The most distinctive residue at this site is an arginine on the target's surface. Its positive charge can attract or repel a binder, and its long side chain offers a flat face for an aromatic ring to lie against. The target is a bacterial aspartyl protease, and the chain shown may be only one domain of it. The binder is an antibody Fv, a heavy-chain and a light-chain variable domain. All structures and binding effects described here were computed, not measured in an experiment.

Target, aspartyl protease: MVILNRADQVLVERGYITEEQVRSLTLEDVLVDTGATTLCLPKEAIEQLGLKLLREVDVNTAMGVSTARIFQDAKISLLDREGTFECLELPGGKNALLGVIPLEALGIELDLQKQKLHVLPITSSDTYLTIL

Starting binder, heavy chain then light chain: VH: DVQLQESGPSLVKPSQTLSLTCSVTGDSITLGQWSWIRKFPGNRLEYMGYVYQDDKALYNPSLKSRISITRDTSKNQYYLDLNSVTTEDTATYYCANKSFDYWGQGTLVTVSA VL: DIVLTQSPATLSVTPGNSVSLSCRASQSVSFYLHWYQQKSHESPRLLIKYAKTLESGIPSRFRGRGRGTRFRLSINSVETEDFGMYFCQQDDDYLPTFGGGTKLEIK

Folding the sequences together gives this model.
Amino acid sequence: MVILNRADQVLVERGYITEEQVRSLTLEDVLVDTGATTLCLPKEAIEQLGLKLLREVDVNTAMGVSTARIFQDAKISLLDREGTFECLELPGGKNALLGVIPLEALGIELDLQKQKLHVLPITSSDTYLTIL
Amino acid sequence: DVQLQESGPSLVKPSQTLSLTCSVTGDSITLGQWSWIRKFPGNRLEYMGYVYQDDKALYNPSLKSRISITRDTSKNQYYLDLNSVTTEDTATYYCANKSFDYWGQGTLVTVSA
Amino acid sequence: DIVLTQSPATLSVTPGNSVSLSCRASQSVSFYLHWYQQKSHESPRLLIKYAKTLESGIPSRFRGRGRGTRFRLSINSVETEDFGMYFCQQDDDYLPTFGGGTKLEIK
Repeated sequence: MVILNRADQVLVERGYITEEQVRSLTLEDVLVDTGATTLCLPKEAIEQLGLKLLREVDVNTAMGVSTARIFQDAKISLLDREGTFECLELPGGKNALLGVIPLEALGIELDLQKQKLHVLPITSSDTYLTIL
Repeated sequence: DVQLQESGPSLVKPSQTLSLTCSVTGDSITLGQWSWIRKFPGNRLEYMGYVYQDDKALYNPSLKSRISITRDTSKNQYYLDLNSVTTEDTATYYCANKSFDYWGQGTLVTVSA
Repeated sequence: DIVLTQSPATLSVTPGNSVSLSCRASQSVSFYLHWYQQKSHESPRLLIKYAKTLESGIPSRFRGRGRGTRFRLSINSVETEDFGMYFCQQDDDYLPTFGGGTKLEIK
């Protein structure tokens, strides 16, 4: 899955930066999570992309109240489909989570009939759609 | 803990190139955005530019023809080169990370004949 | 280019009193405004991020507020260690810009 900073593309259109200066990265391990609503990205990916903070929300955890952060302008490309989304910051880890909103917006369907769940086939083997 | 340290000459003659090094410890410069900022006499701060992944850089347009920011990830260092300096380039020069929560101590560079 | 105008340029205060510093942006920066303290011969120190969020290790007597074009930094019961320069900085547009600073000095 390719992700780029859509706000940087706007700066290209306005003549402030070049196409080569648009911040982007490729994530190879993307988890499809139909139990999740949004796109979720690791903190390190958000920092590398330079995505802007959109808002913060408080969450209750077993360790007490914590803050979750939502970032904007993540433009993702997957299976020749593109879309721009808000994303929830994951405090750690290396994997992106692709929830229901980005799946539906990209027009990507699950193939449950093959029992291998070949939705978003990143490898040559089975892909599993499992809630964490 | 992340630490940044500027090094280079404290005196540069007009028309010469000002060259500074930022040495980073406690984090790798391979990822992220690594900046140069300067403070003029009279306390005005100016953002100069940054270097980021794949040795790409973004510069303040007011400096674009004179500035170069580069890095050497094997030494965990990044560099400022400012060409054709004048006395108006006399300032304290700082290196800092993307979020400006880590700054070097600053180095005063005087441009004088 | 987003211009940040800080006022007053100098603010004299007796320790124990409270103060408020102003930063005005030439156009909306939403909440992408940050506050720094700089004492003589020291580097800038980040105090407040995103207009209101206090950085770790910064005393609770510091408070930021504002959105859009008008921002304030308040210091409740100023201590002798608080004297120095205060800068606002935005990163909503293309490149960061800084305000001209407010000098907080002992009355």

Residues are numbered sequentially along each chain. The arginine is the target's R23. In the starting model, heavy-chain Q33 hydrogen-bonded to it, heavy-chain Y52 packed against it, and heavy-chain K98 placed a like charge nearby. The light chain covered a neighboring patch: its Y32, Y50 and D92 gathered around the target's K52 and L53, while its Y94 packed on L11, Y16 and I17. Each mutant below was compared with the baseline, the best design so far.

## Trial 1: heavy-chain L58V/S99R

As a variant of the baseline, L58V/S99R was predicted to be a far weaker binder of the target, so the baseline stood. Heavy-chain L58, in CDR-H2, had only grazed the target's I17 and Q21, and S99, in CDR-H3, had no steady contact. The mutant gave no reliable binding pose. One plausible reason is charge: R99 added a second positive group beside K98, near the target's R23.

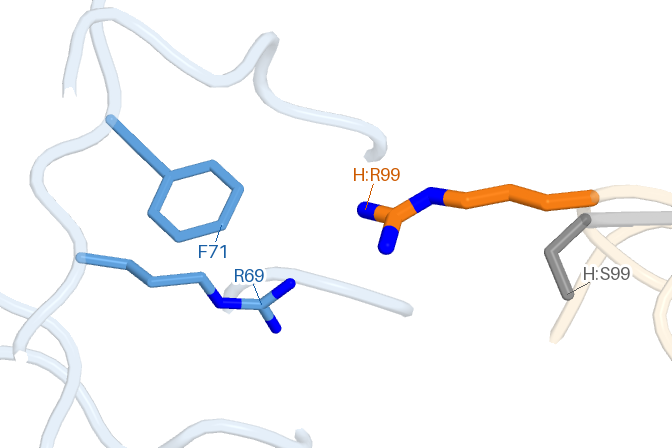
Heavy-chain S99R laid onto the earlier design's pose, near the target's R69 and F71, with the old side chain in gray, the new one in orange and the target's residues in blue. The close-ups each come from a single predicted structure, whose polar contacts are dashed; a bond that most other predictions lack is treated as absent in the text.

## Trial 2: heavy-chain Y50I/A57P

For Y50I/A57P, predicted binding to the target was much lower, and the baseline was kept. Both positions lie in CDR-H2. Y50 had lightly touched the target's R23, while the backbone of A57 had hydrogen-bonded to Q21. Proline has no backbone N–H to give, which may have cost that bond, but the model settled on no pose that could confirm it.

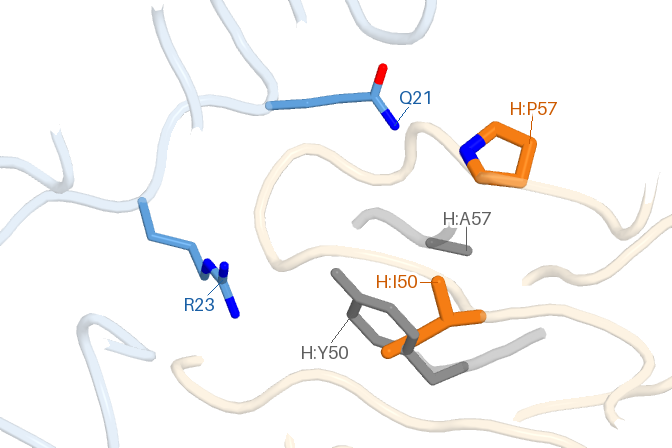
Heavy-chain Y50I and A57P near the target's Q21 and R23.

## Trial 3: light-chain Y32E/Y94F

Think of Y32E/Y94F as a large predicted downgrade to binding; it was not carried forward. Light-chain Y32, in CDR-L1, had packed on the target's K52 and L53 and hydrogen-bonded to Q72 and to the backbone of L53. Y94, in CDR-L3, had packed on L11, Y16 and I17. Glutamate has no aromatic ring, so the loss of Y32's packing surface probably mattered. With no dependable pose, Y94F's share stayed unknown.

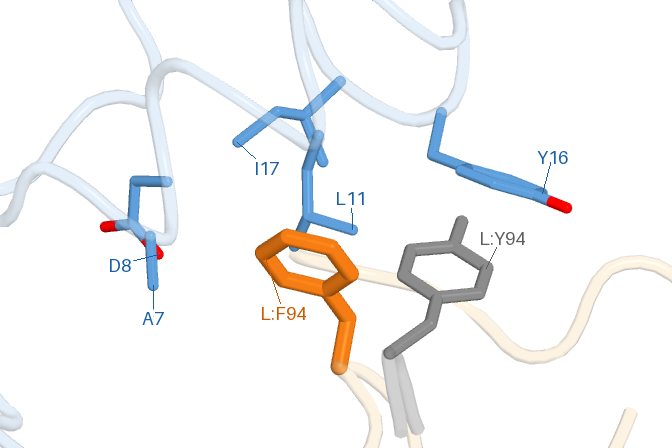
Light-chain Y94F laid onto the earlier design's pose, near the target's A7, D8, L11, Y16 and I17.

## Trial 4: heavy-chain Q53N/K98N

Q53N/K98N, applied to this binder, was predicted to yield a looser binder of the target, and the baseline stayed. Heavy-chain Q53, in CDR-H2, had packed on and hydrogen-bonded to the target's Q48. K98N removed the like charge near R23, which might have been expected to help. Asparagine carries the same amide as glutamine on a shorter side chain, so reach may have been the problem at position 53. The pose was too uncertain to tell.

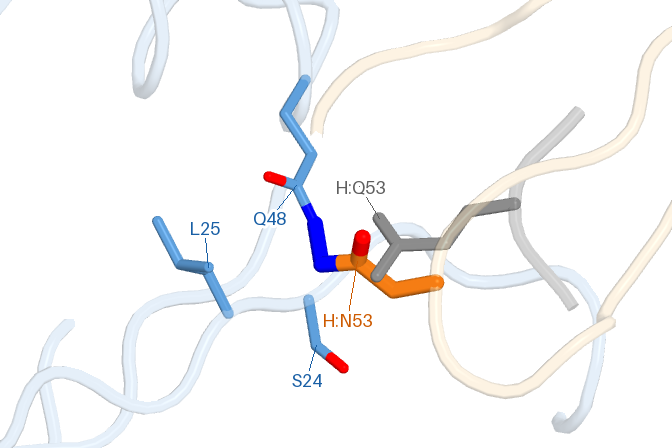
Heavy-chain Q53N near the target's S24, L25 and Q48.

## Trial 5: heavy-chain L58V/K98Y

As a variant of the baseline, L58V/K98Y was predicted to be a stronger binder of the target, and it became the new baseline. V58 now packed on the target's I17 and Q21, where L58 had only grazed them. Y98 made light contact with R23 and G50. Q33 also packed on R23, and Y52 on Q21. Replacing lysine with a neutral aromatic probably eased the repulsion at R23, though the two mutations were not separated.

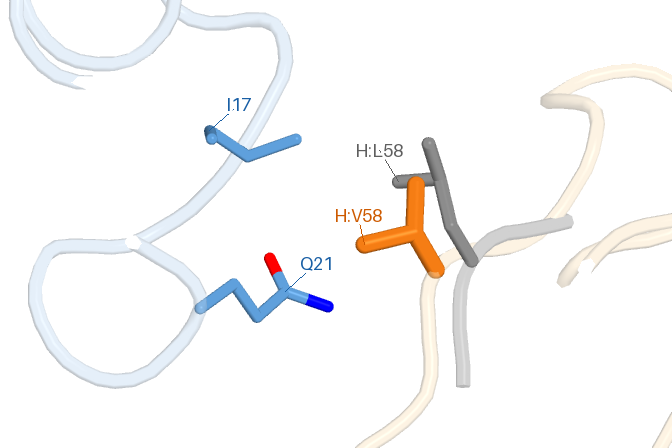
Heavy-chain L58V near the target's I17 and Q21.

## Trial 6: heavy-chain L31Q/K56N

For L31Q/K56N, predicted binding to the target was steady, about level with the baseline, which was retained. Q31, in CDR-H1, packed on the target's Q48, which L31 had only brushed. In CDR-H2, N56 kept K56's packing on E20 and its hydrogen bond to the E20 backbone. The polar asparagine could evidently fill the same role in the model, so little changed overall.

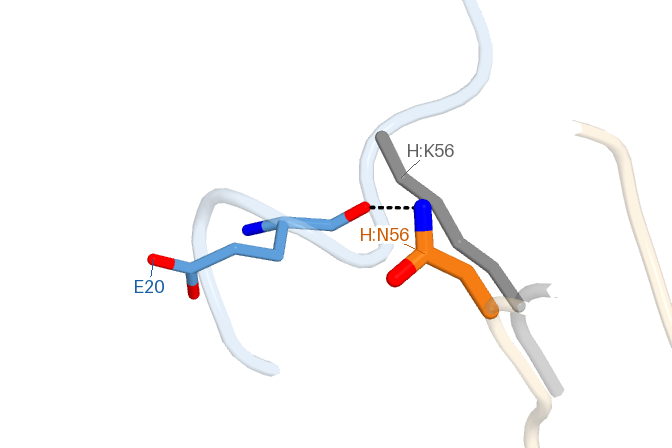
Heavy-chain K56N near the target's E20.

## Trial 7: heavy-chain Y52G/light-chain Y50N

Think of heavy-chain Y52G with light-chain Y50N as a predicted downgrade to binding; the baseline was unchanged. Heavy-chain Y52 had packed on the target's Q21 and R23 and hydrogen-bonded to the Q21 backbone, and G52 held no steady contact. Light-chain N50 only skimmed L53, where Y50 had packed. The baseline's salt bridge from light-chain D93 to the target's R14 also disappeared. Losing two aromatic side chains at once is a likely cause, with the blame undivided.

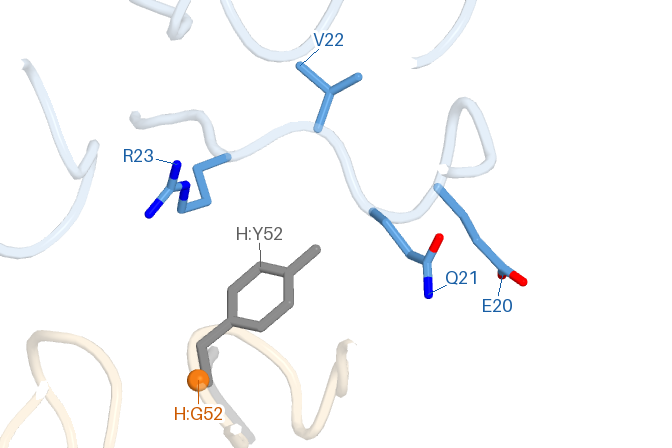
Heavy-chain Y52G near the target's E20, Q21, V22 and R23.

## Trial 8: heavy-chain Y98R/light-chain D93N

Heavy-chain Y98R with light-chain D93N, applied to this binder, was predicted to yield a much looser binder of the target, and it was set aside. Y98 had lightly touched the target's R23 and G50, and D93 had formed a salt bridge with R14. Both mutations worked against the local charges: one brought a positive group toward an arginine, and the other removed a negative group from one. That is a reasonable inference, but no firm pose emerged to test it.

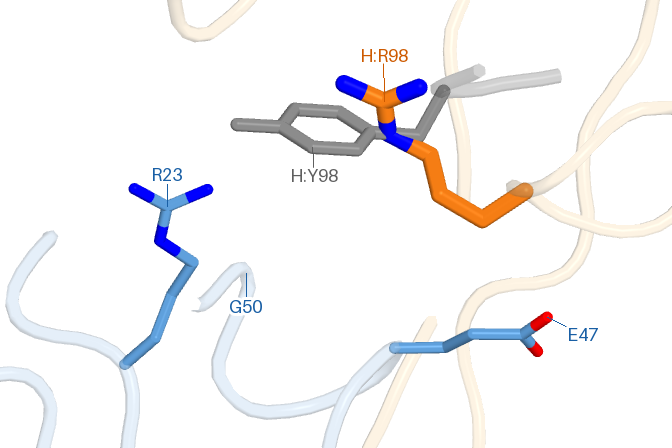
Heavy-chain Y98R near the target's R23, E47 and G50.

## Trial 9: heavy-chain Q53D/light-chain Y50F

As a variant of the baseline, heavy-chain Q53D with light-chain Y50F was predicted to be a far weaker binder of the target, so nothing was carried forward. Q53 had hydrogen-bonded to the target's Q48 and to the backbone of S24, while light-chain Y50 had packed on L53. Aspartate is shorter than glutamine and lacks its amide, which may have hurt. The model offered no trustworthy pose, and Y50F's effect could not be isolated.

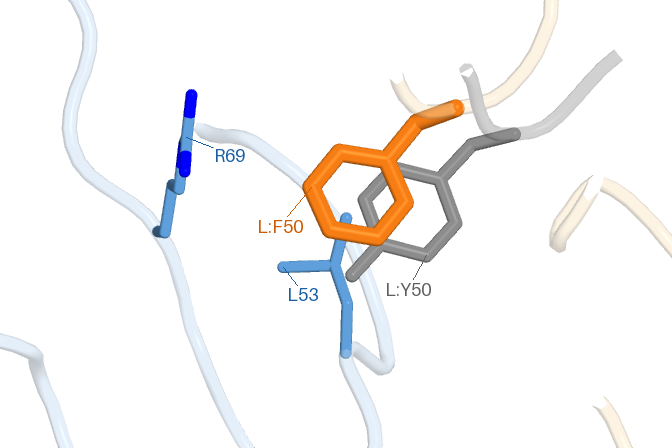
Light-chain Y50F near the target's L53 and R69.

## Trial 10: heavy-chain S99R/F100L

For S99R/F100L, predicted binding to the target was higher, and this mutant became the baseline. Both positions are in CDR-H3, and neither S99 nor F100 had a steady contact. R99 gained a hydrogen bond to the backbone of the target's L51, while L100 still touched nothing consistently. The new bond is the likeliest source of the gain. S99R had appeared earlier in a losing pair, but there its neighbor was K98 rather than Y98.

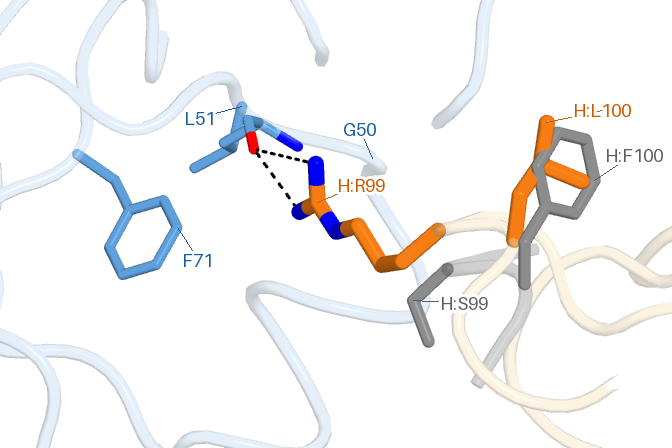
Heavy-chain S99R and F100L near the target's G50, L51 and F71.

## Trial 11: heavy-chain R99S/light-chain F31L

Think of heavy-chain R99S with light-chain F31L as a large predicted downgrade to binding; the baseline held. R99S removed the side chain that had hydrogen-bonded to the L51 backbone. In CDR-L1, F31 had packed on the target's L54, and leucine kept the greasy character but lost the ring. The lost hydrogen bond may have contributed, but without a settled pose the two mutations could not be told apart.

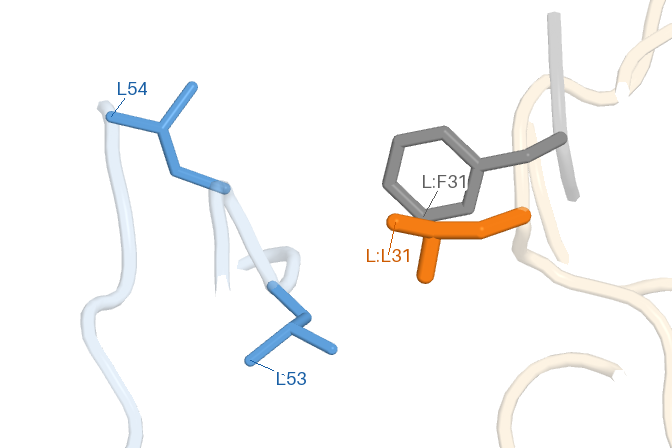
Light-chain F31L near the target's L53 and L54.

## Trial 12: heavy-chain Y50N/light-chain D92Y

Heavy-chain Y50N with light-chain D92Y, applied to this binder, was predicted to yield a much looser binder of the target, and the baseline remained. Y50 had touched the target's R23 only lightly. D92, in CDR-L3, had held K52 with a salt bridge and a backbone hydrogen bond. Tyrosine carries no negative charge to pair with that lysine, a probable part of the loss, although no clear pose was found.

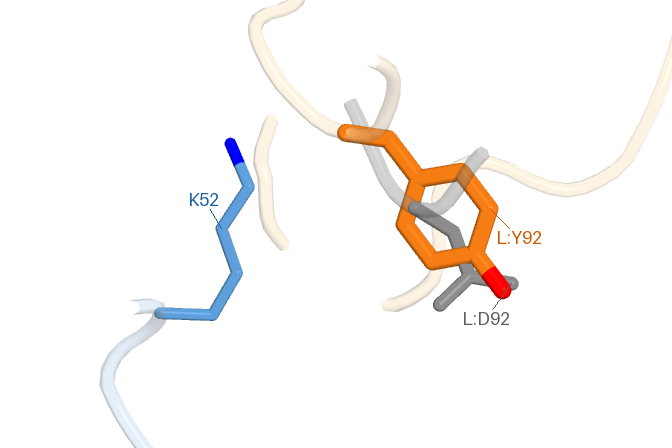
Light-chain D92Y near the target's K52.

## Trial 13: heavy-chain Y52F

As a variant of the baseline, Y52F was predicted to be a stronger binder of the target, and it became the baseline. It was a single mutation, so the effect was its own. F52 kept the packing on the target's Q21 and R23 but gave up the hydrogen bond to the Q21 backbone. The contacts alone do not explain the gain. Perhaps the hydroxyl cost more to bury than its bond returned.

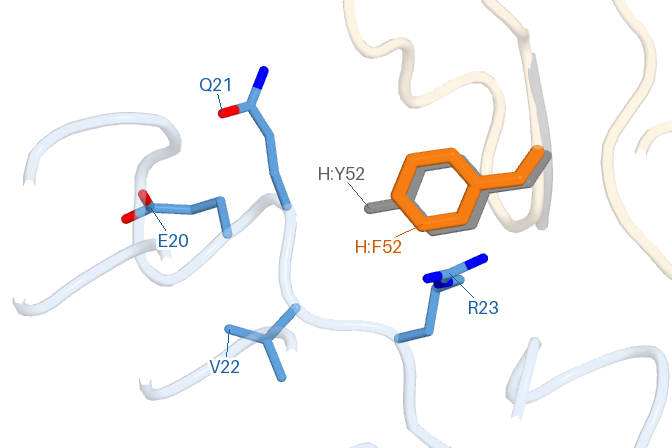
Heavy-chain Y52F near the target's E20, Q21, V22 and R23.

## Trial 14: light-chain T53N

For T53N, predicted binding to the target was steady, and the baseline was kept. T53, in CDR-L2, had no lasting contact, and N53 came only marginally close to the target's E56. Light-chain Y32 also packed on L53 in this model. A small polar swap at the edge of the interface would be expected to change little.

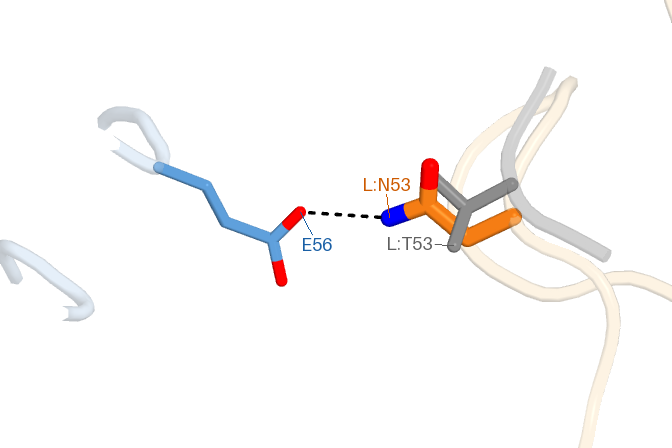
Light-chain T53N near the target's E56.

## Trial 15: heavy-chain G32S/light-chain T53N

Think of heavy-chain G32S with light-chain T53N as a neutral change for predicted binding; the baseline was not replaced. G32, in CDR-H1, had grazed the target's E47 and Q48, and S32 held no steady contact. Its neighbor L31 now packed on Q48, which may have balanced the loss. N53 again sat at the margin near E56.

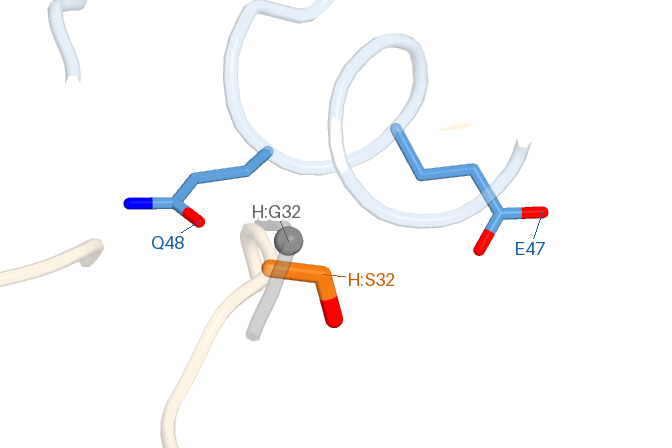
Heavy-chain G32S near the target's E47 and Q48.

## Trial 16: heavy-chain Q53H/light-chain D92E

Heavy-chain Q53H with light-chain D92E, applied to this binder, was predicted to yield a looser binder of the target, and the baseline stood. H53 packed on the target's R23 and S24 and hydrogen-bonded to the S24 backbone, but Q53's bond to Q48 was gone. E92 kept both of D92's contacts with K52. Elsewhere, light-chain D93 lost its salt bridge with R14, and losing that charge pairing may account for some of the drop.

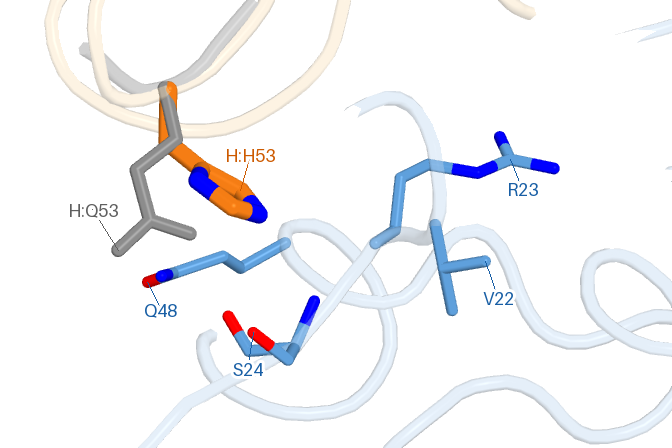
Heavy-chain Q53H near the target's V22, R23, S24 and Q48.

## Trial 17: heavy-chain R99L/light-chain Y32R

As a variant of the baseline, heavy-chain R99L with light-chain Y32R was predicted to be a far weaker binder of the target, and it was not adopted. R99 had hydrogen-bonded to the L51 backbone, a bond leucine's side chain cannot make. Y32 had packed on the target's K52 and hydrogen-bonded to Q72 and the L53 backbone. Arginine there set a positive charge near K52, a likely source of repulsion, though the pose was unreliable.

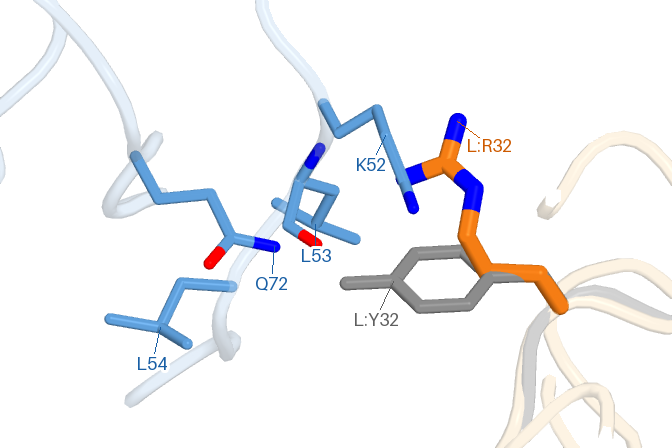
Light-chain Y32R laid onto the earlier design's pose, near the target's K52, L53, L54 and Q72.

## The best design

The best design was the Trial 13 mutant. It carried heavy-chain Y52F, L58V, K98Y, S99R and F100L, left the light chain unchanged, and was predicted to bind far more strongly than the starting antibody.

Best binder, heavy chain then light chain: VH: DVQLQESGPSLVKPSQTLSLTCSVTGDSITLGQWSWIRKFPGNRLEYMGYVFQDDKAVYNPSLKSRISITRDTSKNQYYLDLNSVTTEDTATYYCANYRLDYWGQGTLVTVSA VL: DIVLTQSPATLSVTPGNSVSLSCRASQSVSFYLHWYQQKSHESPRLLIKYAKTLESGIPSRFRGRGRGTRFRLSINSVETEDFGMYFCQQDDDYLPTFGGGTKLEIK

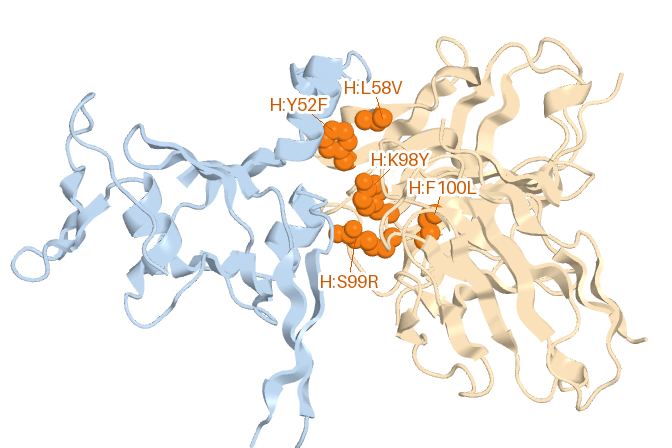
The whole final complex, with the target in pale blue, the binder in pale orange and the side chains that differ from the start as orange spheres.

## What this target wants from a binder

Around the target's R23, the predictions favored neutral and aromatic side chains on the heavy chain. Phenylalanine at position 52 has the clearest support, because it was tested alone. Tyrosine at 98 arrived in a winning pair, while arginine there fell in a losing one; asparagine did too, so removing the charge may not be enough. At 53, glutamine looked best kept, since asparagine, aspartate and histidine all came in losing pairs. Valine at 58 packed well on I17 and Q21, but it both won and lost depending on its partner.

Arginine at heavy-chain 99 was favored once Y98 and L100 were present, reaching the L51 backbone. Changing it to serine or leucine coincided with large losses, always alongside a second mutation.

On the light chain, the predictions favored keeping Y32, which met K52, L53 and Q72; neither a negative nor a positive replacement survived. D92 suited the positive K52, and D93 suited R14. Y50 and Y94 supplied packing, though their replacements were never tested alone. Heavy-chain 56 and light-chain 53 tolerated asparagine and seem freer to vary.

The things to avoid, on this evidence, are extra positive charge facing R23 or K52, loss of the aromatic packing, and proline at heavy-chain 57, where the backbone itself bonded to Q21. Most of these lessons rest on paired mutations, so single changes would be the natural next test.